How can an antibody cover a sheet in which leucines and aromatic rings lie among charged side chains, burying the oily groups without stranding the charges? That is the problem posed by this RHS repeat domain-containing protein from Halomonas.

The target sequence is: RFYDEHGRPAQRIDADGSQTTLAYDEAGRLGELTLGNGAVYRFAYDAMDRLISETGPDGREQHYAYDAAGQLIERTEVNRPGPDGQPLVTRFDYDVNGRLTARHLPETDAAPASTERYQWRADGQLAGAEN

The starting antibody Fv is: VH: EVQLVESGGGLIQPGGSLRLSCVVSGFTVSSYAMSWIRQAPGKGLEWVSVILSSGNTRYADSVKGRFTISRDSSQNTLYLQMNSLRAEDTAVYYCARDDPEDYAWGQGTLVTVSS VL: DIQMTQSPSPLSASVGDRVTITCQASQDIFDFLNWYQQKPGKAPKLLIHDATSLQAGVPSRFSGSGSGTDFTFTISSLQPEDIATYYCQQDLLSPFTFGGGTKVEIK

Co-folded model of the target and the binder:
């Protein structure tokens, strides 16, 4: 059975034959994801039903922050300090139509900080991307 | 054979109302999550609304408060009641069955909102 | 909402070329990513679900890869019937948002 009693995908047979399981809270939000290898992820939401944290199997956490329009503006990897000892923070910029215009990647031990920029046409299709 | 057939589209003035229908066959409409998706002319696909098998509903912010998704299991039909229509609601509206193993789409029905 | 960003459109290629379309999610969606094909005047057709799994009846020249935030859709050898617009969609968190689409053309 692939769906829970509310019609949401509750489990999936992965390509390797293992099983991914999804569990939902009373509000119908994804509360827990169990991957085919047994890794468990848990999710927390704010009062506006927006994802604010994700906790992985090893206790790693990602935190999410939003602007007043509800757009994701920041993702913080809490348990993965950067070269300066601070959490790794990815930031997102948007145009007035809510389309992503930049993703600011933090410096890591493996790579320098970088910025990916996006240009949009009036029809809503991506015209260009650069980093 | 799974089929979904949309109807009820047409030309309407801003502020008007339309009800779209999606008659399904090959499955029971209440046994799956069912979605409405739209595509404005020359634009991409935009999710509009879902009704889950539980009967719980969700809406895109752009239509919340104006559109209502519903179903009638005795007629095996999904509905979208669209009120207070705006020019930006002009699109082809598709109904879809949310099945990760066999997503099925209707042919679409055109809604044009124009003075 | 999760922003989905696709490769620039249109993408021009010759018959027989390898065509690659990328899709990027604003947050981790694991492998909850679908790829659709839409031909003019027709409803979108699901080709790939769960990032890499081909729908039944879909030719093996189509493939998907990736997880997390970065995903790739590939046509190994472009055929004339593959001229279409391709969309990615995440289905982890409502609302299930789509990428802006990438139109594949014959040059």
């Amino acid at each position: 059975r692939f769906y829970d009693e509310h019609g949401r995908p509750a489990q999936r047979i992965d390509a390797d034959g293992s099983q991914t399981t999804l569990a939902y809270d009373e509000a119908g939000r994804l509360g827990e994801l169990t991957l085919g290898n047994g890794a468990v992820y848990r999710f927390a939401y704010d009062a506006m039903d927006r994802l604010i944290s994700e906790t992985g199997p090893d206790g790693r956490e990602q935190h999410y922050a939003y602007d007043a329009a509800g757009q994701l503006i920041e993702r913080t990897e809490v348990n993965r300090p950067g070269p300066d000892g601070q959490p790794l923070v990815t930031r997102f910029d948007y145009d007035v139509n809510g389309r992503l215009t930049a993703r600011h990647l933090p410096e890591t031990d493996a790579a320098p900080a970088s910025t990916e920029r996006y240009q949009w046409r009036a029809d809503g299709q991506l015209a260009g991307a650069e980093n | 054979e799974v089929q979904l057939v949309e109807s009820g589209g047409g030309l309407i003035q801003p502020g008007g109302s339309l009800r779209l229908s999606c008659v399904v066959s090959g499955f029971t409409v209440s046994s799956y999550a069912m979605s409405w998706i739209r595509q404005a002319p020359g634009k991409g696909l935009e999710w509009v609304s879902v009704i889950l098998s539980s009967g719980n509903t969700r809406y895109a912010d752009s239509v919340k408060g104006r559109f209502t998704i519903s179903r009638d299991s005795s007629q095996n039909t999904l509905y979208l009641q669209m009120n207070s229509l705006r020019a930006e609601d002009t699109a082809v509206y598709y109904c879809a069955r949310d099945d990760p193993e066999d997503y099925a789409w209707g042919q679409g029905t055109l809604v044009t909102v124009s003075s | 909402d999760i922003q989905m960003t696709q490769s620039p459109s249109p993408l021009s290629a010759s018959v027989g070329d390898r065509v690659t379309i990328t899709c990027q999610a604003s947050q981790d969606i694991f492998d909850f990513l679908n790829w659709y094909q839409q031909k003019p005047g027709k409803a979108p057709k699901l080709l790939i679900h769960d990032a890499t799994s081909l729908q039944a009846g879909v030719p093996s020249r189509f493939s998907g890869s990736g997880s997390g935030t970065d995903f790739t859709f590939t046509i190994s050898s472009l055929q004339p019937e593959d001229i279409a617009t391709y969309y990615c969609q995440q289905d982890l968190l409502s609302p299930f948002t789509f990428g802006g689409g990438t139109k594949v053309e014959i040059k």

All structures and binding effects here are computed, not measured. Numbering runs sequentially along each chain. Binder residues are marked heavy or light, and all others belong to the target. Each variant is compared with the template, the best design so far.

Heavy Pro100, in CDR-H3, grazes Tyr3. Does Pro100Val make the binder less effective in the prediction? No, about equally effective, so the template stands. Valine rests against Arg1, and light Asp70 gains a salt bridge to Arg103, but these contacts bring no evident advantage.

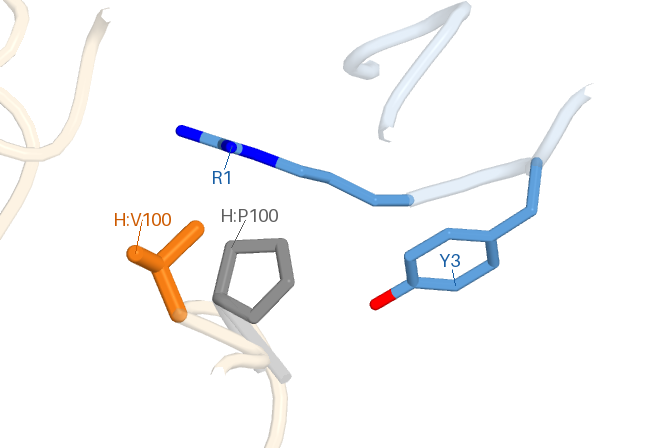
Heavy Pro100Val beside Arg1 and Tyr3, with the old side chain gray, the new one orange and target residues blue. Only one of the repeated predictions is pictured each time, with dashes for its possible hydrogen bonds; the text counts only contacts that most of the models share.

Neighboring heavy Glu101 has no steady target contact. What does Glu101Ile do to predicted affinity? It raises it, and the mutation is kept. Isoleucine lies against Arg1 and Arg12, plausibly using their hydrocarbon stems. Contacts also change elsewhere, with heavy Ser54 trading His6 for Ala27.

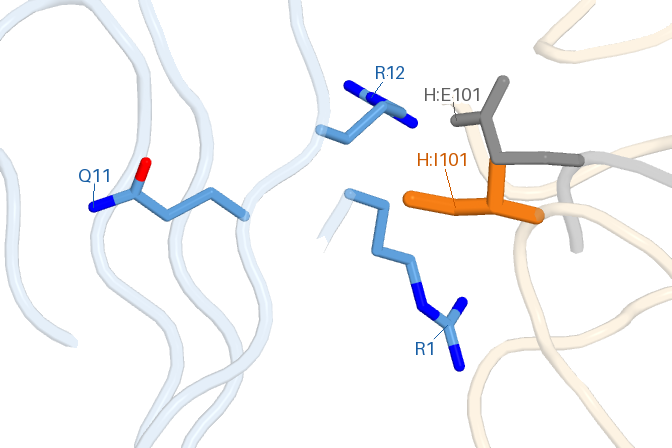
Heavy Glu101Ile near Arg1, Gln11 and Arg12, with the old binder overlaid on the new pose.

Heavy Leu52, in CDR-H2, only brushes Ala27, Arg29 and Asp49. Does Leu52Trp weaken modelled binding? Yes, so leucine stays. Tryptophan meets Gly7 and Arg8, while heavy Ser54 returns to His6 and light Gln24 loses its hydrogen bond to Tyr118. Accommodating the large ring may cost more than it gains.

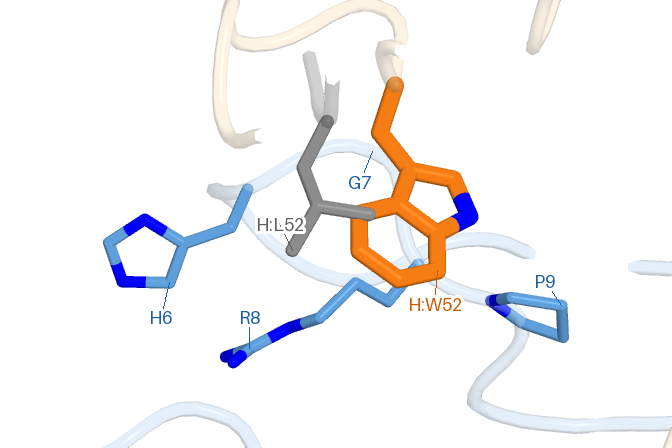
Heavy Leu52Trp near Gly7 and Arg8, with the old binder overlaid on the new pose.

Heavy Ser54, also in CDR-H2, touches Ala27 and hydrogen-bonds to its backbone. Is Ser54Ala predicted to disrupt association? Yes, association suffers, and serine is retained. Alanine makes no steady contact, suggesting that the hydroxyl matters in this pose.

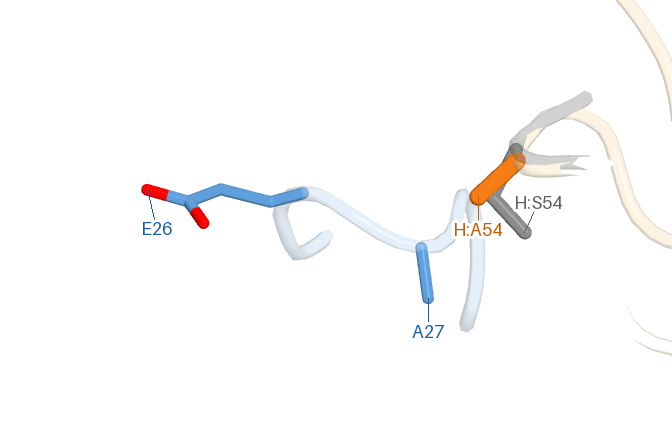
Heavy Ser54Ala beside Glu26 and Ala27.

Light Phe32, in CDR-L1, lies against Arg12, Leu22 and Leu33. Would you expect Phe32Leu to push affinity up or down? Far down, by prediction, so the template is unchanged. The pose shifts, and the new side chain keeps only Arg12. The broad ring probably spans this largely nonpolar patch as leucine cannot.

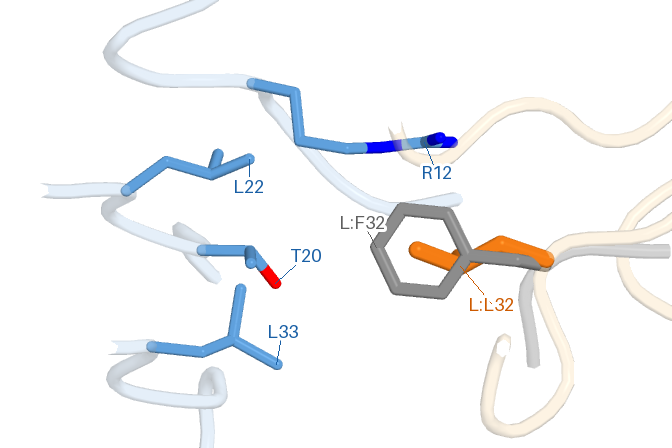
Light Phe32Leu among Arg12, Thr20, Leu22 and Leu33.

Heavy Leu52 still skims Ala27, Arg29 and Asp49. Does Leu52Ala help, hurt or make no difference? It helps predicted binding and enters the template. In a shifted pose, heavy Ala52 and heavy Ala33 both meet Tyr3, and heavy Asn56 reaches Glu5, while heavy Ser54 releases Ala27. Removing bulk seems to let the heavy chain settle against the tyrosine.

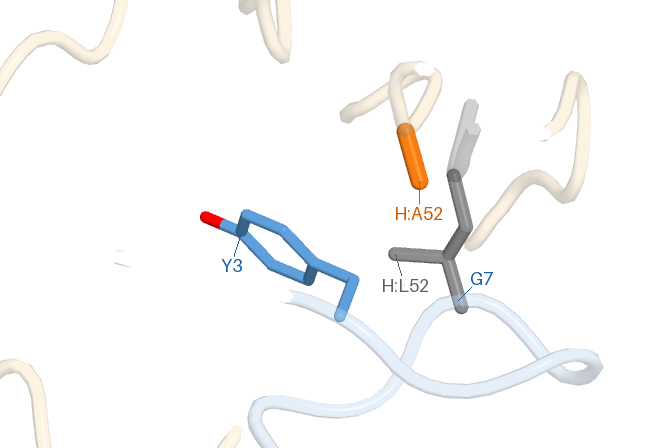
Heavy Leu52Ala near Tyr3 and Gly7, with the old binder overlaid on the new pose.

Heavy Ala52 now rests on Tyr3. Does Ala52Val render the binder less effective? No, it is predicted to bind more effectively, and valine is carried forward. It keeps Tyr3 and adds Gly7. A short, branched side chain apparently fills space where leucine and tryptophan are too large.

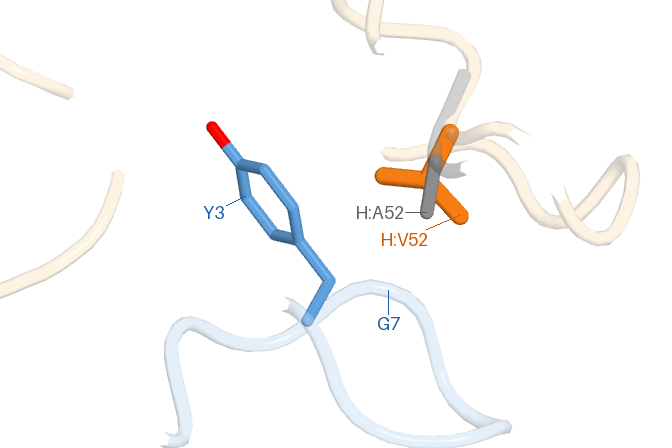
Heavy Ala52Val beside Tyr3 and Gly7.

Heavy Asn56, in CDR-H2, touches His6 and hydrogen-bonds to the Glu5 backbone. What does Asn56Ala do to computed affinity? It raises it, giving a new template. Alanine keeps the His6 contact without the hydrogen bond. Perhaps that bond does not repay the cost of stripping water from the amide.

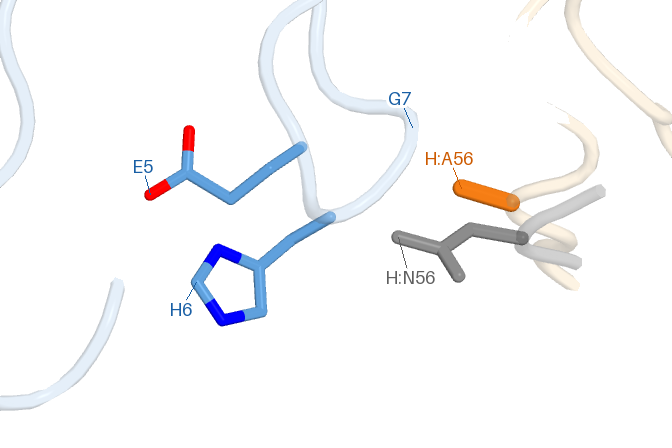
Heavy Asn56Ala beside Glu5, His6 and Gly7.

Heavy Ala33, in CDR-H1, sits against Tyr3. Does Ala33Lys weaken binding? Yes, the predicted loss is large, and alanine stays. Lysine touches and hydrogen-bonds to Tyr3, but heavy Asp98 loses its own bond to that residue. A long, charged side chain likely upsets a snug arrangement.

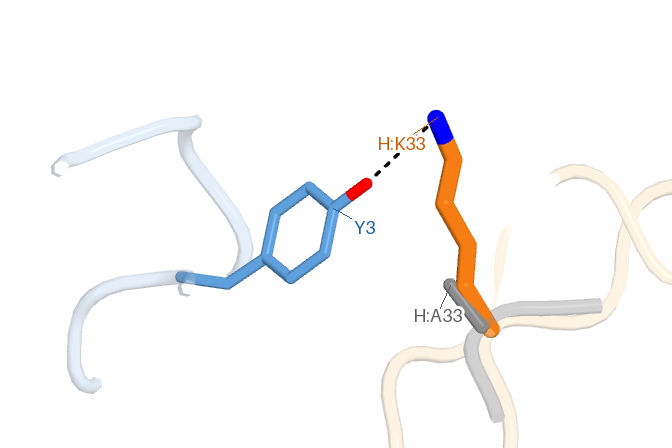
Heavy Ala33Lys beside Tyr3.

Light Asp91, in CDR-L3, holds Arg1 through packing, a salt bridge and a backbone hydrogen bond. Does Asp91Glu disrupt association? No, modelled association is about the same, and the template stands. Glutamate gives up Arg1 and merely grazes Pro9. The contacts do not explain why this costs so little.

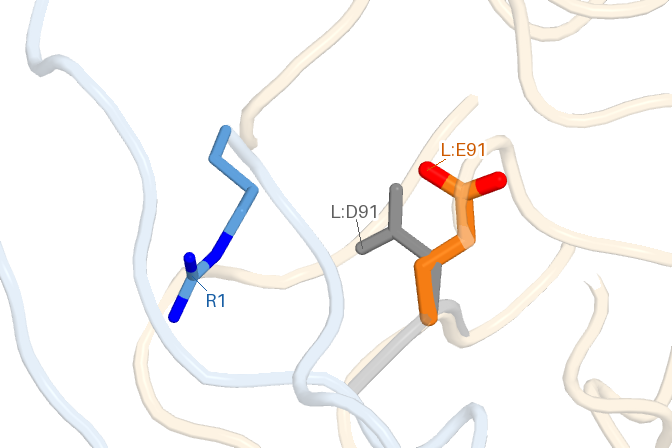
Light Asp91Glu near Arg1.

Light Ser53, in CDR-L2, just reaches Ala15. Which way would you say Ser53Glu moves predicted affinity? Neither way, it seems, so serine remains. Glutamate makes fuller contact with Ala15, but a methyl group offers its charge no partner, which may be why nothing is gained.

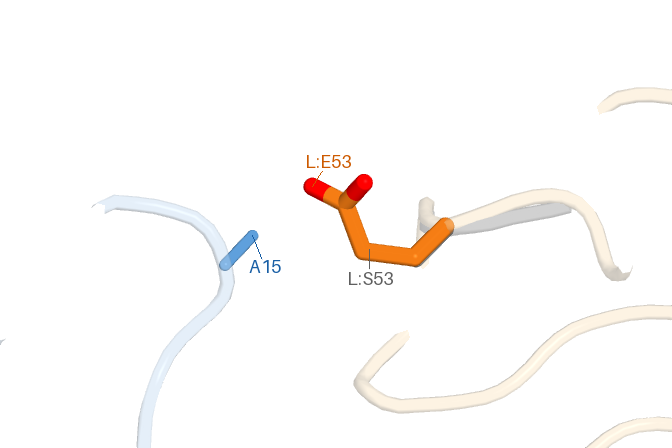
Light Ser53Glu beside Ala15.

Light Gln27, in CDR-L1, leans on Leu51 and Tyr64. Is Gln27Glu helpful, harmful or neutral? It harms predicted binding and is dropped. Both contacts persist, but light Gln24 loses its hydrogen bond to Tyr118. Since the shape hardly changes, the likely cause is the new charge, set against nonpolar surface and next to light Asp28, itself close to Glu54.

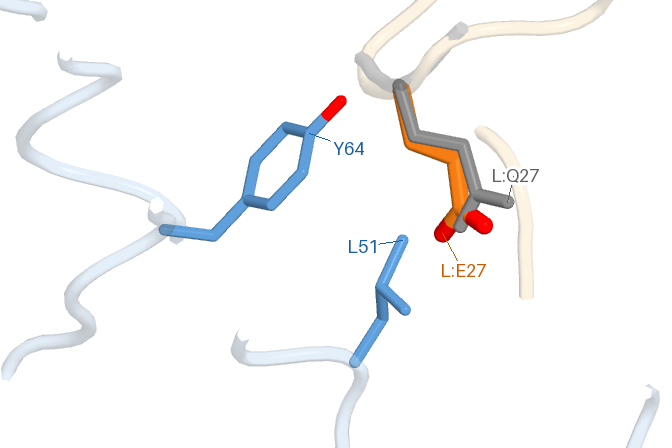
Light Gln27Glu beside Leu51 and Tyr64.

Light Phe96, in CDR-L3, presses against Pro9. Does Phe96Gly leave the binder less effective? Yes, far less in the prediction, so phenylalanine stays. Glycine has no steady target contact. Aromatic rings pair well with proline, and removing this one probably leaves a gap.

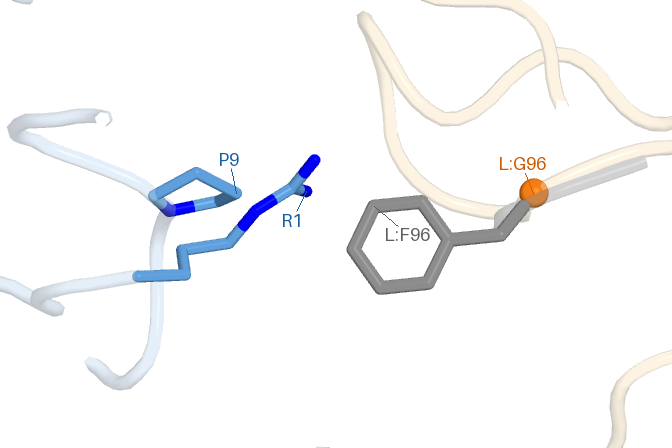
Light Phe96Gly near Arg1 and Pro9.

Heavy Ala56 touches His6. What does Ala56Lys do to expected affinity? It lowers it, and alanine is retained. Lysine contacts Glu5 and His6 but forms no salt bridge. Together with the asparagine result, this suggests that a small nonpolar group suits the position.

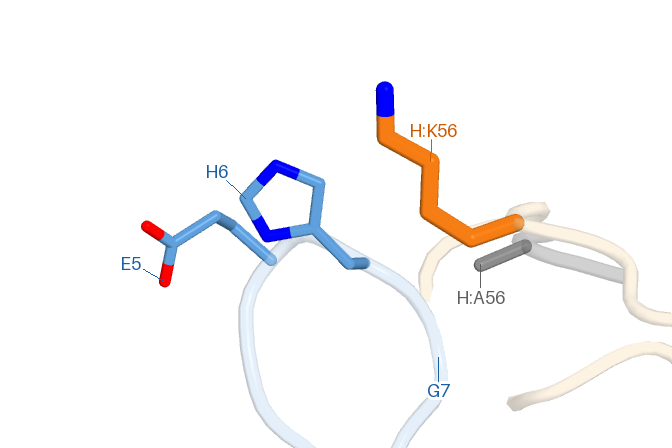
Heavy Ala56Lys beside Glu5, His6 and Gly7.

In the present pose, heavy Ser54 makes only glancing contact with Asp4. Does Ser54Asn weaken binding? No, computed binding looks unaffected, and the template stands. Asparagine hydrogen-bonds to the Asp4 backbone, perhaps just replacing an equally good bond to water.

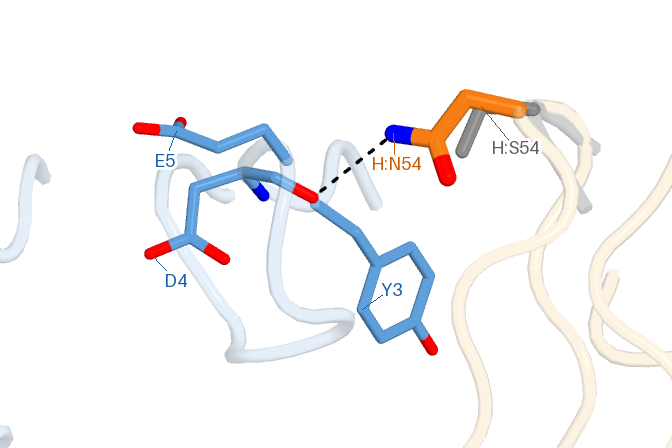
Heavy Ser54Asn near Tyr3, Asp4 and Glu5.

Light Phe96 still lies against Pro9. Does Phe96Ala disrupt association? Yes, predicted association weakens, and the mutation is set aside. Alanine, like glycine, loses Pro9. Its penalty is milder, possibly because it keeps the loop less flexible than glycine does.

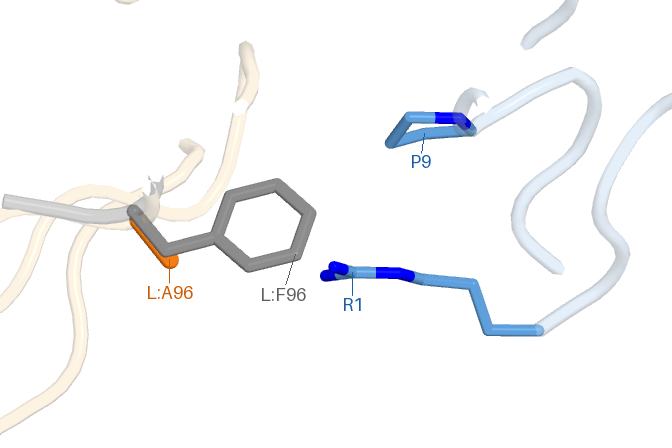
Light Phe96Ala near Arg1 and Pro9.

The best design carries heavy Leu52Val, Asn56Ala and Glu101Ile, and is predicted to bind far better than the start, with a confidently modelled interface.

Its sequence is: VH: EVQLVESGGGLIQPGGSLRLSCVVSGFTVSSYAMSWIRQAPGKGLEWVSVIVSSGATRYADSVKGRFTISRDSSQNTLYLQMNSLRAEDTAVYYCARDDPIDYAWGQGTLVTVSS VL: DIQMTQSPSPLSASVGDRVTITCQASQDIFDFLNWYQQKPGKAPKLLIHDATSLQAGVPSRFSGSGSGTDFTFTISSLQPEDIATYYCQQDLLSPFTFGGGTKVEIK

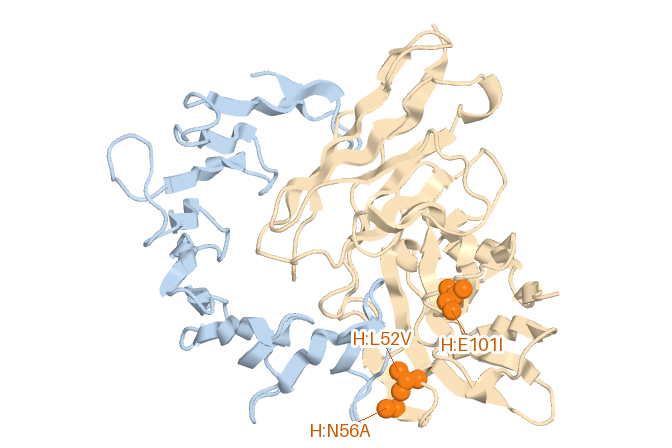
The final complex, with the target pale blue, the binder pale orange and side chains that differ from the start as orange spheres.

What, then, does this target want? Along its Tyr3 to Gly7 loop, the predictions favor compact nonpolar side chains: alanine at heavy 33 and 56, and valine at heavy 52, with heavy Asp98 hydrogen-bonding to Tyr3. They prefer isoleucine to glutamate at heavy 101, although its arginine contacts do not persist in the final model. On the light chain they favor aromatic rings at 32, beside Arg12, and at 96, against Pro9, along with neutral glutamine at 27. Aspartates at light 31 and 50 pair with Arg12, and those at heavy 98 and light 91 with Arg1, though only light 91 is varied here, and it tolerates glutamate.

The predictions argue against bulk at heavy 52, lysine at heavy 33 or 56, negative charge at light 27, and shrinking either of those aromatic rings. They also caution against choosing a side chain merely because it adds a hydrogen bond.